Student: The target is a DUF5615 domain-containing protein from Nitrospira: MKFLLDVCCSSHSLRRLLVECGHDVRLVSETDPRASDETVLAMAHEEGRVVITEDKDFGELIAVQRRPHSGIIRFLELSVSEQVTAMQEVLSHYRSELELRAVMVVTRGRIRVRPRT

The starting binder is a nanobody: QVQLQESGGGLVQPGGSLRLSCAASGRDFSGAIMSWFRQAPGKEREFVAVAYAGGGEPFYADSVQGRFTVSRDDAKNTVYLQMNSLKPEDTAVYYCAIIAFYSGGKFTKYWGQGTQVTVSS

Predicted structure:
């Protein structure tokens, strides 16, 4: 799959996990580190990428402003180690939901999935 | 001392099958991700398949999807690659890789020595 890591989620370990599992990864920090959330979402959707972020503002863009997207994973209050563990669970047990471009909110011990649209 | 030992490579006719094994020793890897890569002559090493911990759905490169099956036996610290409907384009050295993640966002990566697969054309 294709991913875009927001600046807040561009840890070496998270990027390494995705690359070593055969995924295509782009970093906002290497493209436009000052990009607004709106720009990040548009960039990701243009290339069919799932956004990985900690930022709640993507929920506003999707739910209220109804902007198009290709999937979103939001980590809430997770360390880098916890993000890596949770991402392995997402990739191995929630692949169908990712392929359907769901919005996923990931907290310690829980993954909440909202279907696109 | 961690060691990865691949086996099961060899010469096979087009349309044939092979099963590769990679036995890991020196640590328990039940929580790690286990994957296969391959490198054909004059080409870069490329991803083939991944087996996640915990029995999750495996992921495959498009070029092998539907022909190759990755599986693991955690009791034996072993990952397998069943290769069916082999093509001359599958000729490569096949490497297993194991990535173990630790607290603090750290990881350790292990590579095997490789096993040759040759599909006669």
């Amino acid at each position: 799959m294709k991913f875009l890591l927001d600046v807040c989620c561009s840890s070496h370990s998270l990027r390494r996990l995705l690359v070593e599992c055969g995924h295509d990864v782009r970093l906002v920090s290497e493209t436009d580190p000052r990009a607004s959330d709106e720009t990040v979402l548009a960039m990701a959707h243009e290339e069919g990428r799932v956004v990985i972020t900690e930022d709640k503002d993507f929920g506003e863009l999707i739910a209220v402003q109804r902007r198009p997207h290709s999937g979103i994973i939001r980590f809430l209050e997770l360390s880098v180690s916890e993000q890596v563990t949770a991402m392995q669970e997402v990739l191995s047990h929630y692949r169908s939901e990712l392929e359907l471009r769901a919005v996923m909110v990931v907290t310690r011990g829980r993954i909440r999935v909202r279907p696109r649209t | 001392q961690v060691q990865l030992q691949e086996s099961g490579g060899g010469l096979v006719q087009p349309g044939g099958s092979l099963r590769l094994s990679c036995a890991a020793s020196g640590r328990d890897f039940s929580g790690a991700i286990m994957s296969w890569f391959r490198q054909a002559p004059g080409k870069e090493r490329e991803f083939v398949a991944v087996a996640y911990a915990g029995g999750g759905e495996p992921f495959y490169a498009d070029s092998v999807q539907g022909r190759f099956t990755v599986s693991r036996d955690d009791a034996k610290n072993t990952v397998y690659l069943q290769m069916n409907s082999l093509k001359p384009e599958d000729t490569a050295v096949y490497y297993c890789a194991i990535i173990a993640f630790y607290s603090g966002g750290k990881f350790t990566k292990y590579w095997g020595q490789g096993t040759q697969v040759t599909v006669s054309s």

Where do they meet?

Tutor: On a mostly helical surface. Numbering each chain sequentially, the binder's CDR2 meets target C21, H23, L91, S92 and R95, while framework F47 rests on target C21 and G22. CDR3 covers target S13, R16, L17, E20 and V84. Every structure and effect on binding here is computed, not measured.

Student: The first step is V50I/F101M/F107S in the binder. Would it beat the starting design?

Tutor: Probably not; it is predicted to fall far short. V50 in CDR2 only grazes target C21, but in CDR3, F101 covers target L17 and V84, and F107 covers S13 and R16. The variant has no reliable pose. Losing both rings may explain that, though the edits are not separated.

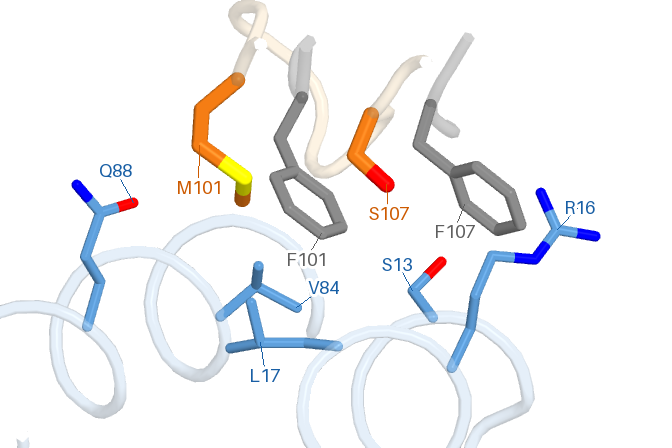
F101M/F107S near target S13, R16, L17 and V84, with old side chains gray, new ones orange and target residues blue. These views use one predicted model apiece and draw its polar contacts as dashes; some don't hold up in repeat predictions, and the text doesn't count them.

Student: Does K109Y compromise binding?

Tutor: Yes, predicted binding is weaker. This CDR3 lysine forms a salt bridge with target E20, although it lies near the similarly charged R16. Tyrosine lies against both but cannot pair charges, which suggests the bridge is worth more than the packing.

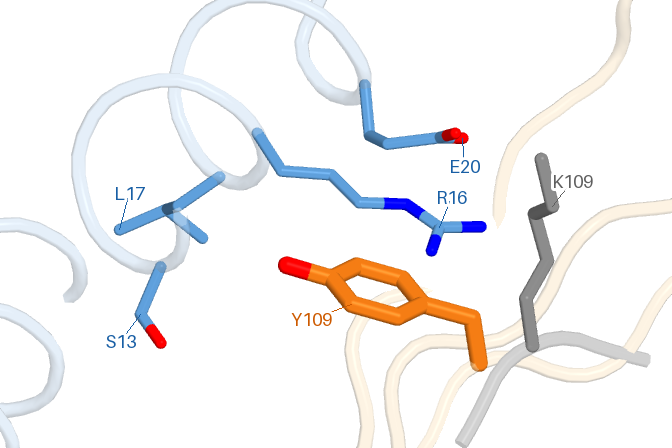
K109Y beside target R16 and E20.

Student: Does P58I help or hurt?

Tutor: It hurts badly in the prediction. P58 in CDR2 hydrogen-bonds to target R95 through its backbone, and with isoleucine the binder cannot be placed confidently. Proline's rigidity may hold that backbone in position.

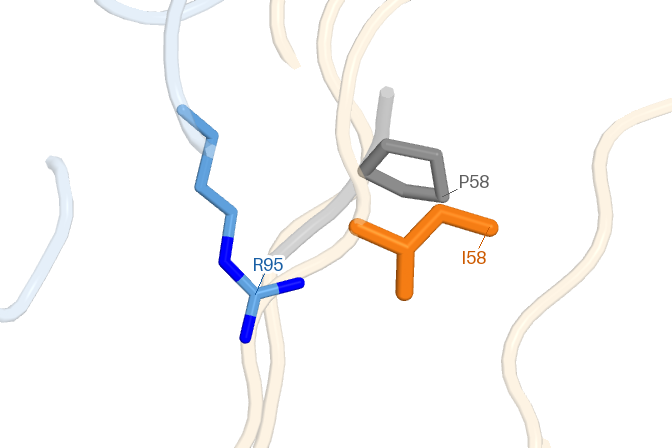
P58I beside target R95.

Student: Does S35K gain or lose affinity?

Tutor: It is expected to lose a great deal. S35 in CDR1 just brushes target E20. Lysine might seem a natural partner for that acid, yet no dependable complex emerges, perhaps because a long, charged side chain does not fit here.

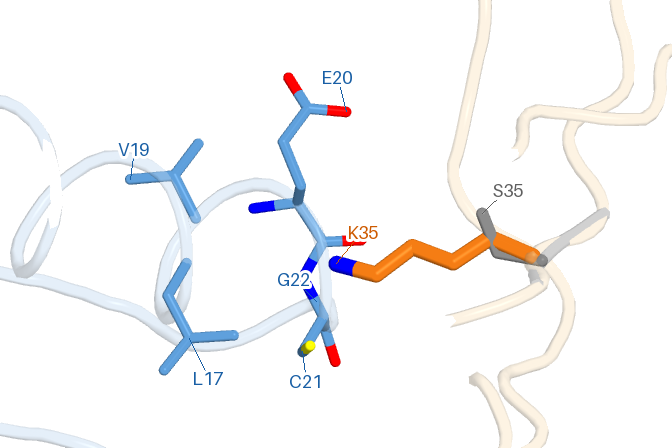
S35K laid onto the earlier pose, near target E20 and C21.

Student: If F59L were built, would it beat the running best?

Tutor: Probably not; its modelled binding is far worse. F59 in CDR2 lies against target H23 and R95, and leucine leaves the pose uncertain. A flat ring probably suits those planar groups better than a branched chain.

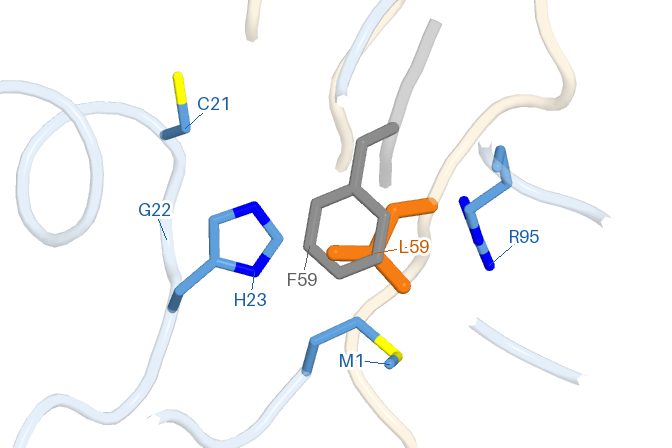
F59L beside target H23 and R95.

Student: Does S35R/F59L/K109W compromise binding?

Tutor: Yes, severely, by prediction, with no trustworthy pose. It repeats the leucine, enlarges position 35 again and removes the lysine that pairs with target E20. F59L alone is damaging, so the share of the other edits is unknown.

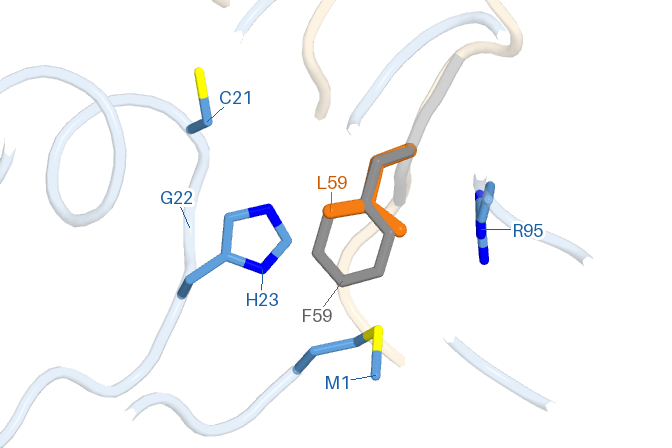
F59L laid onto the earlier pose, near target H23 and R95.

Student: Does G54S/G105Y/K109N help or hurt?

Tutor: It hurts computed binding greatly. Position 54 in CDR2 skims target H93 either way. In CDR3, Y105 reaches target V80 and S81 but loses glycine's backbone hydrogen bond to S13. N109 trades the salt bridge for hydrogen bonds to target R16 and E20, and binder F101 leaves target L17. The new contacts apparently cannot repay the losses.

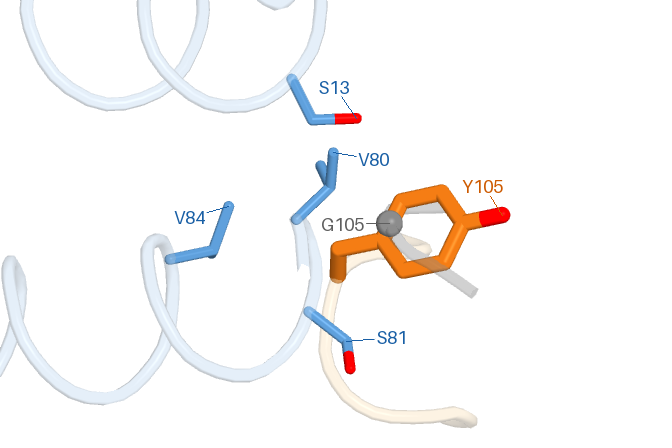
G105Y among target S13, V80, S81 and V84.

Student: Does F59Y gain or lose affinity?

Tutor: It gains predicted affinity and becomes the running best. The ring still lies against target H23 and R95, and there is now a hydrogen bond to the backbone of target M1. The added hydroxyl likely supplies an anchor at no cost in packing.

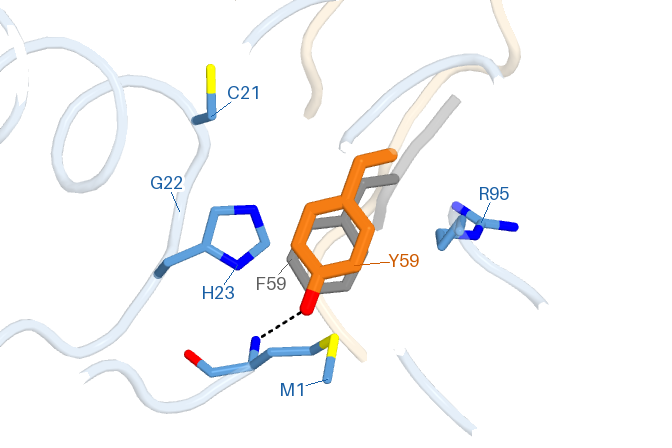
F59Y beside target M1, H23 and R95.

Student: Would adding Y52N/F107L/K109R beat that design?

Tutor: Probably not; it is predicted to be much weaker, and its pose is unresolved. The edits take the Y52 ring in CDR2 off target C21, L91 and S92, and the F107 ring off target H12, S13 and R16. Arginine keeps the charge at 109, so I suspect the lost rings, though nothing isolates them.

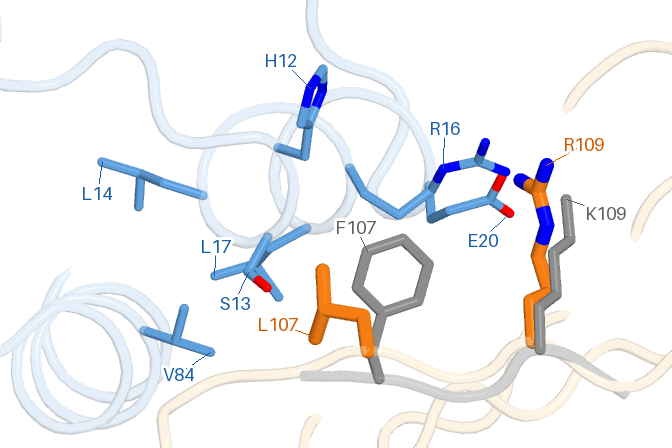
F107L/K109R laid onto the earlier pose, near target H12, S13, R16 and E20.

Student: Does E57I compromise binding?

Tutor: No, it roughly matches the running best in the prediction, and E57 stays. Isoleucine loses the packing and salt bridge with target R95 but keeps this CDR2 position's backbone-to-backbone hydrogen bond with target S92. That particular salt bridge seems dispensable.

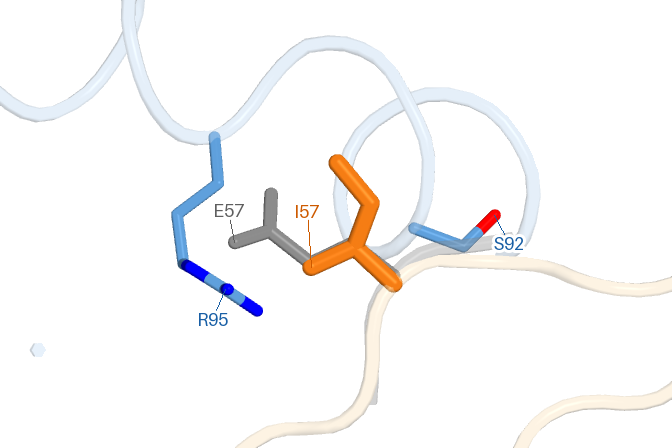
E57I beside target S92 and R95.

Student: Does Y59R help or hurt?

Tutor: It is predicted to hurt badly, leaving no credible pose. Arginine removes the ring and hydroxyl that engage target H23, R95 and M1, and its charge may repel R95. Like leucine, it suggests this position needs an aromatic ring.

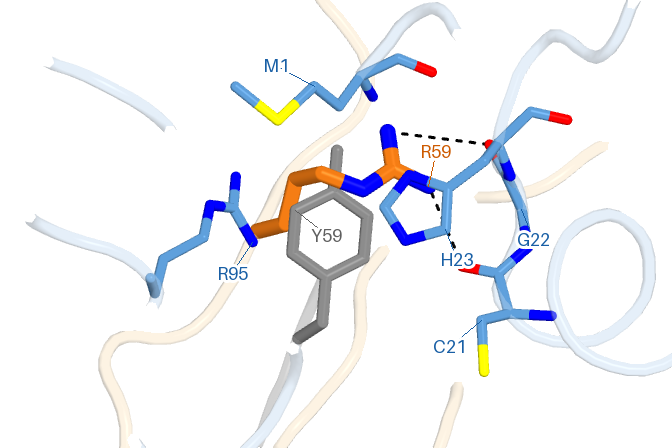
Y59R beside target M1, H23 and R95.

Student: Does A53P/I99L/G105S gain or lose affinity?

Tutor: It gains in the prediction, and all three edits join F59Y in the running best. S105 keeps the backbone hydrogen bond to target S13, adds a side-chain one, and nestles against target V80, S81 and V84. P53 in CDR2 grazes target Q88 and L99 in CDR3 rests on target E20, as their predecessors do.

Elsewhere, binder I33 gains contact with target C21, binder F37 and V50 lose theirs with E20 and C21, and binder K109 no longer sits close to target R16. Serine offers the most visible explanation, but the credit belongs to the group.

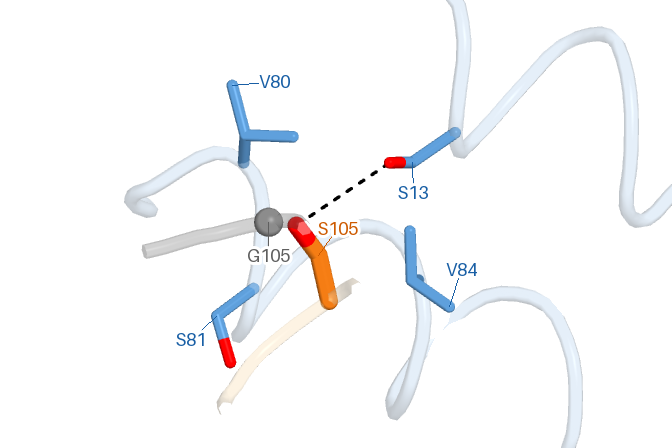
G105S among target S13, V80, S81 and V84.

Student: Would Y52F beat the new running best?

Tutor: Probably not; it is expected to fall short. Phenylalanine still covers target C21, L91 and S92, and binder F37, V50 and L99 even gain contacts. The hydroxyl appears to matter, but the contacts do not show why.

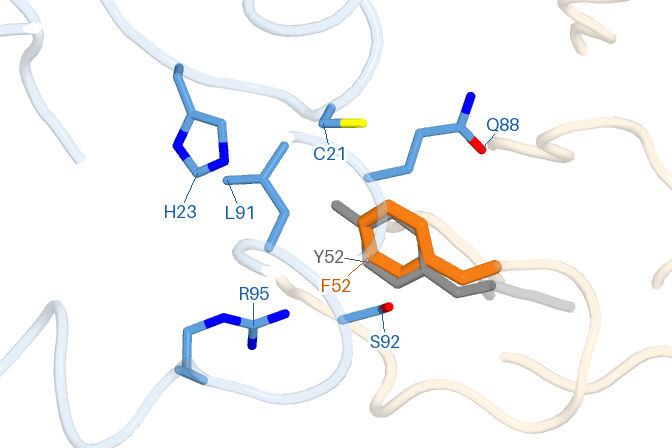
Y52F beside target C21, L91 and S92.

Student: Does P58A/G104S/S105D compromise binding?

Tutor: Yes, modelled binding is weaker. A58 retains the backbone bond to target R95, and position 104 in CDR3 remains in only glancing contact around target S81. D105 keeps the backbone bond to target S13 but loses the side-chain bond and the V80 contact. That loss, or a looser backbone without proline, could be responsible.

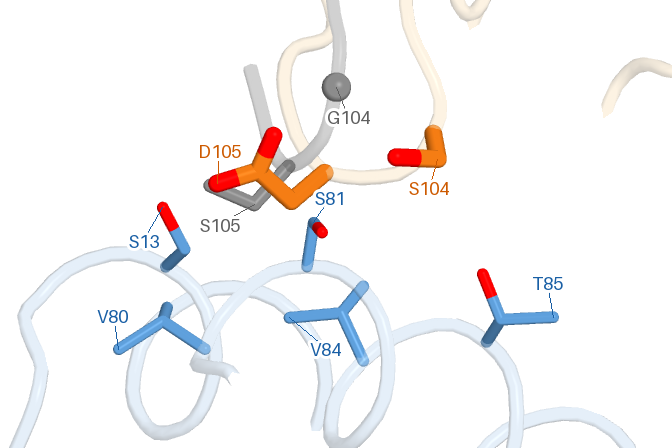
G104S/S105D near target S13, V80, S81, V84 and T85.

Student: Does G55S help or hurt?

Tutor: Neither, by prediction, so G55 stays. Both residues only skim target H93, and this edge of CDR2 seems to offer serine little to gain.

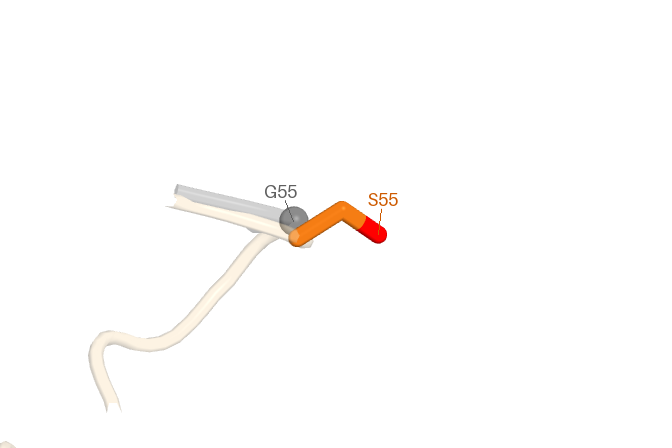
G55S, with no target residue close enough to be drawn.

Student: Does G56Q/P58T/L99A gain or lose affinity?

Tutor: It is expected to lose heavily, and no reliable pose emerges. G56 in CDR2 hardly meets target S92 and H93, but replacing both it and the proline could reshape the stretch that reaches target R95. Alanine also removes most of the side chain resting on target E20. Any of these could contribute.

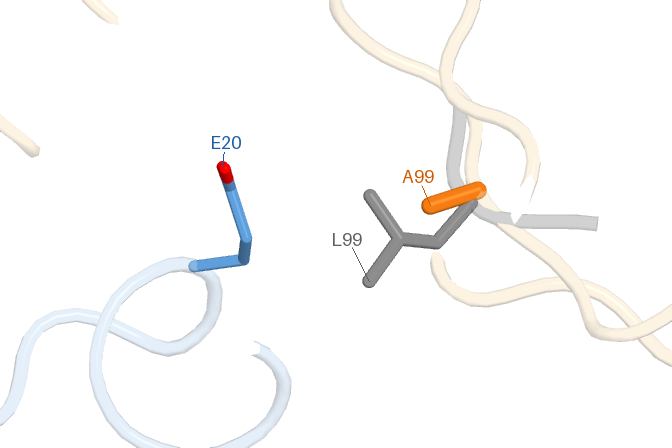
L99A laid onto the earlier pose, beside target E20.

Student: Would Y52V/G54A/S105H beat the running best?

Tutor: Probably not; predicted binding is far poorer and the placement uncertain. Valine removes the ring over target C21, L91 and S92, alanine adds a methyl near H93, and histidine may crowd serine's niche by target S13 and V80. This step cannot separate those effects.

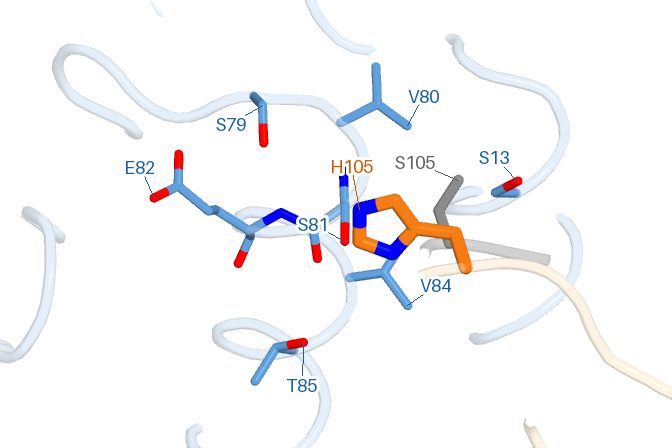
S105H laid onto the earlier pose, near target S13, V80, S81 and V84.

Student: Does S105E compromise binding?

Tutor: No, the two are predicted to be about even, and S105 stays. Glutamate loses both hydrogen bonds to target S13 but lies against S13, V80, S81 and V84. Packing may compensate, so neither greater size, negative charge nor lost hydrogen bonds at 105 is enough to explain the earlier setbacks.

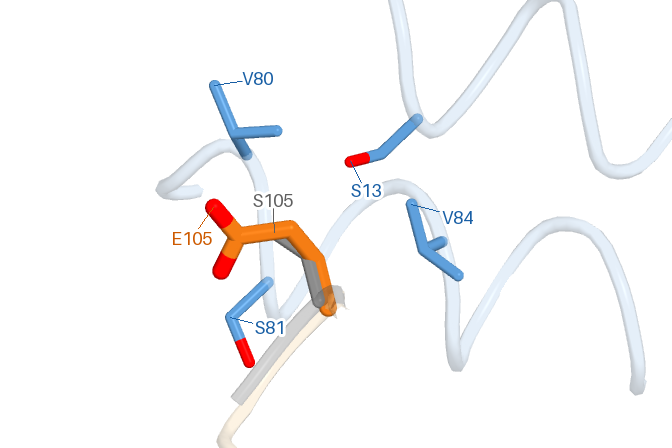
S105E among target S13, V80, S81 and V84.

Student: Which design is best overall?

Tutor: The one carrying A53P/F59Y/I99L/G105S, which has a confidently modelled interface and is predicted to bind far better than the start: QVQLQESGGGLVQPGGSLRLSCAASGRDFSGAIMSWFRQAPGKEREFVAVAYPGGGEPYYADSVQGRFTVSRDDAKNTVYLQMNSLKPEDTAVYYCAILAFYSGSKFTKYWGQGTQVTVSS

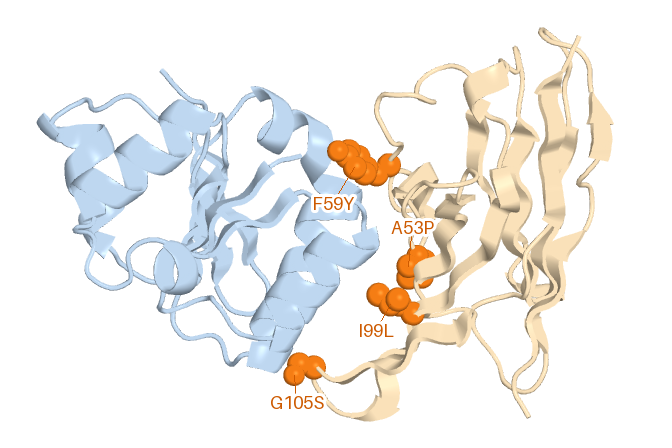
The final complex, with the target pale blue, the binder pale orange and the side chains of A53P/F59Y/I99L/G105S as orange spheres.

Student: So what does this target want from a binder?

Tutor: In CDR2, the predictions favor tyrosine at 52, over target C21, L91 and S92, and at 59, against H23 and R95 and within reach of M1. Between them, the backbone at 57 and 58 bonds to target S92 and R95, with proline favored at 58 and glutamate or isoleucine accepted at 57. Binder I33 and F47 complete the cover over target C21.

In CDR3, they favor lysine at 109 to pair with target E20, and serine or glutamate at 105 to fill the space by target S13, V80, S81 and V84. L99, like P53 in CDR2, is supported only as part of a group. The case for keeping F101 on target V84 and F107 on R16 also rests on combined edits.

They argue against stripping the interface of its aromatic rings, putting a long basic residue at 35, or trading away the charge at 109, even for new contacts.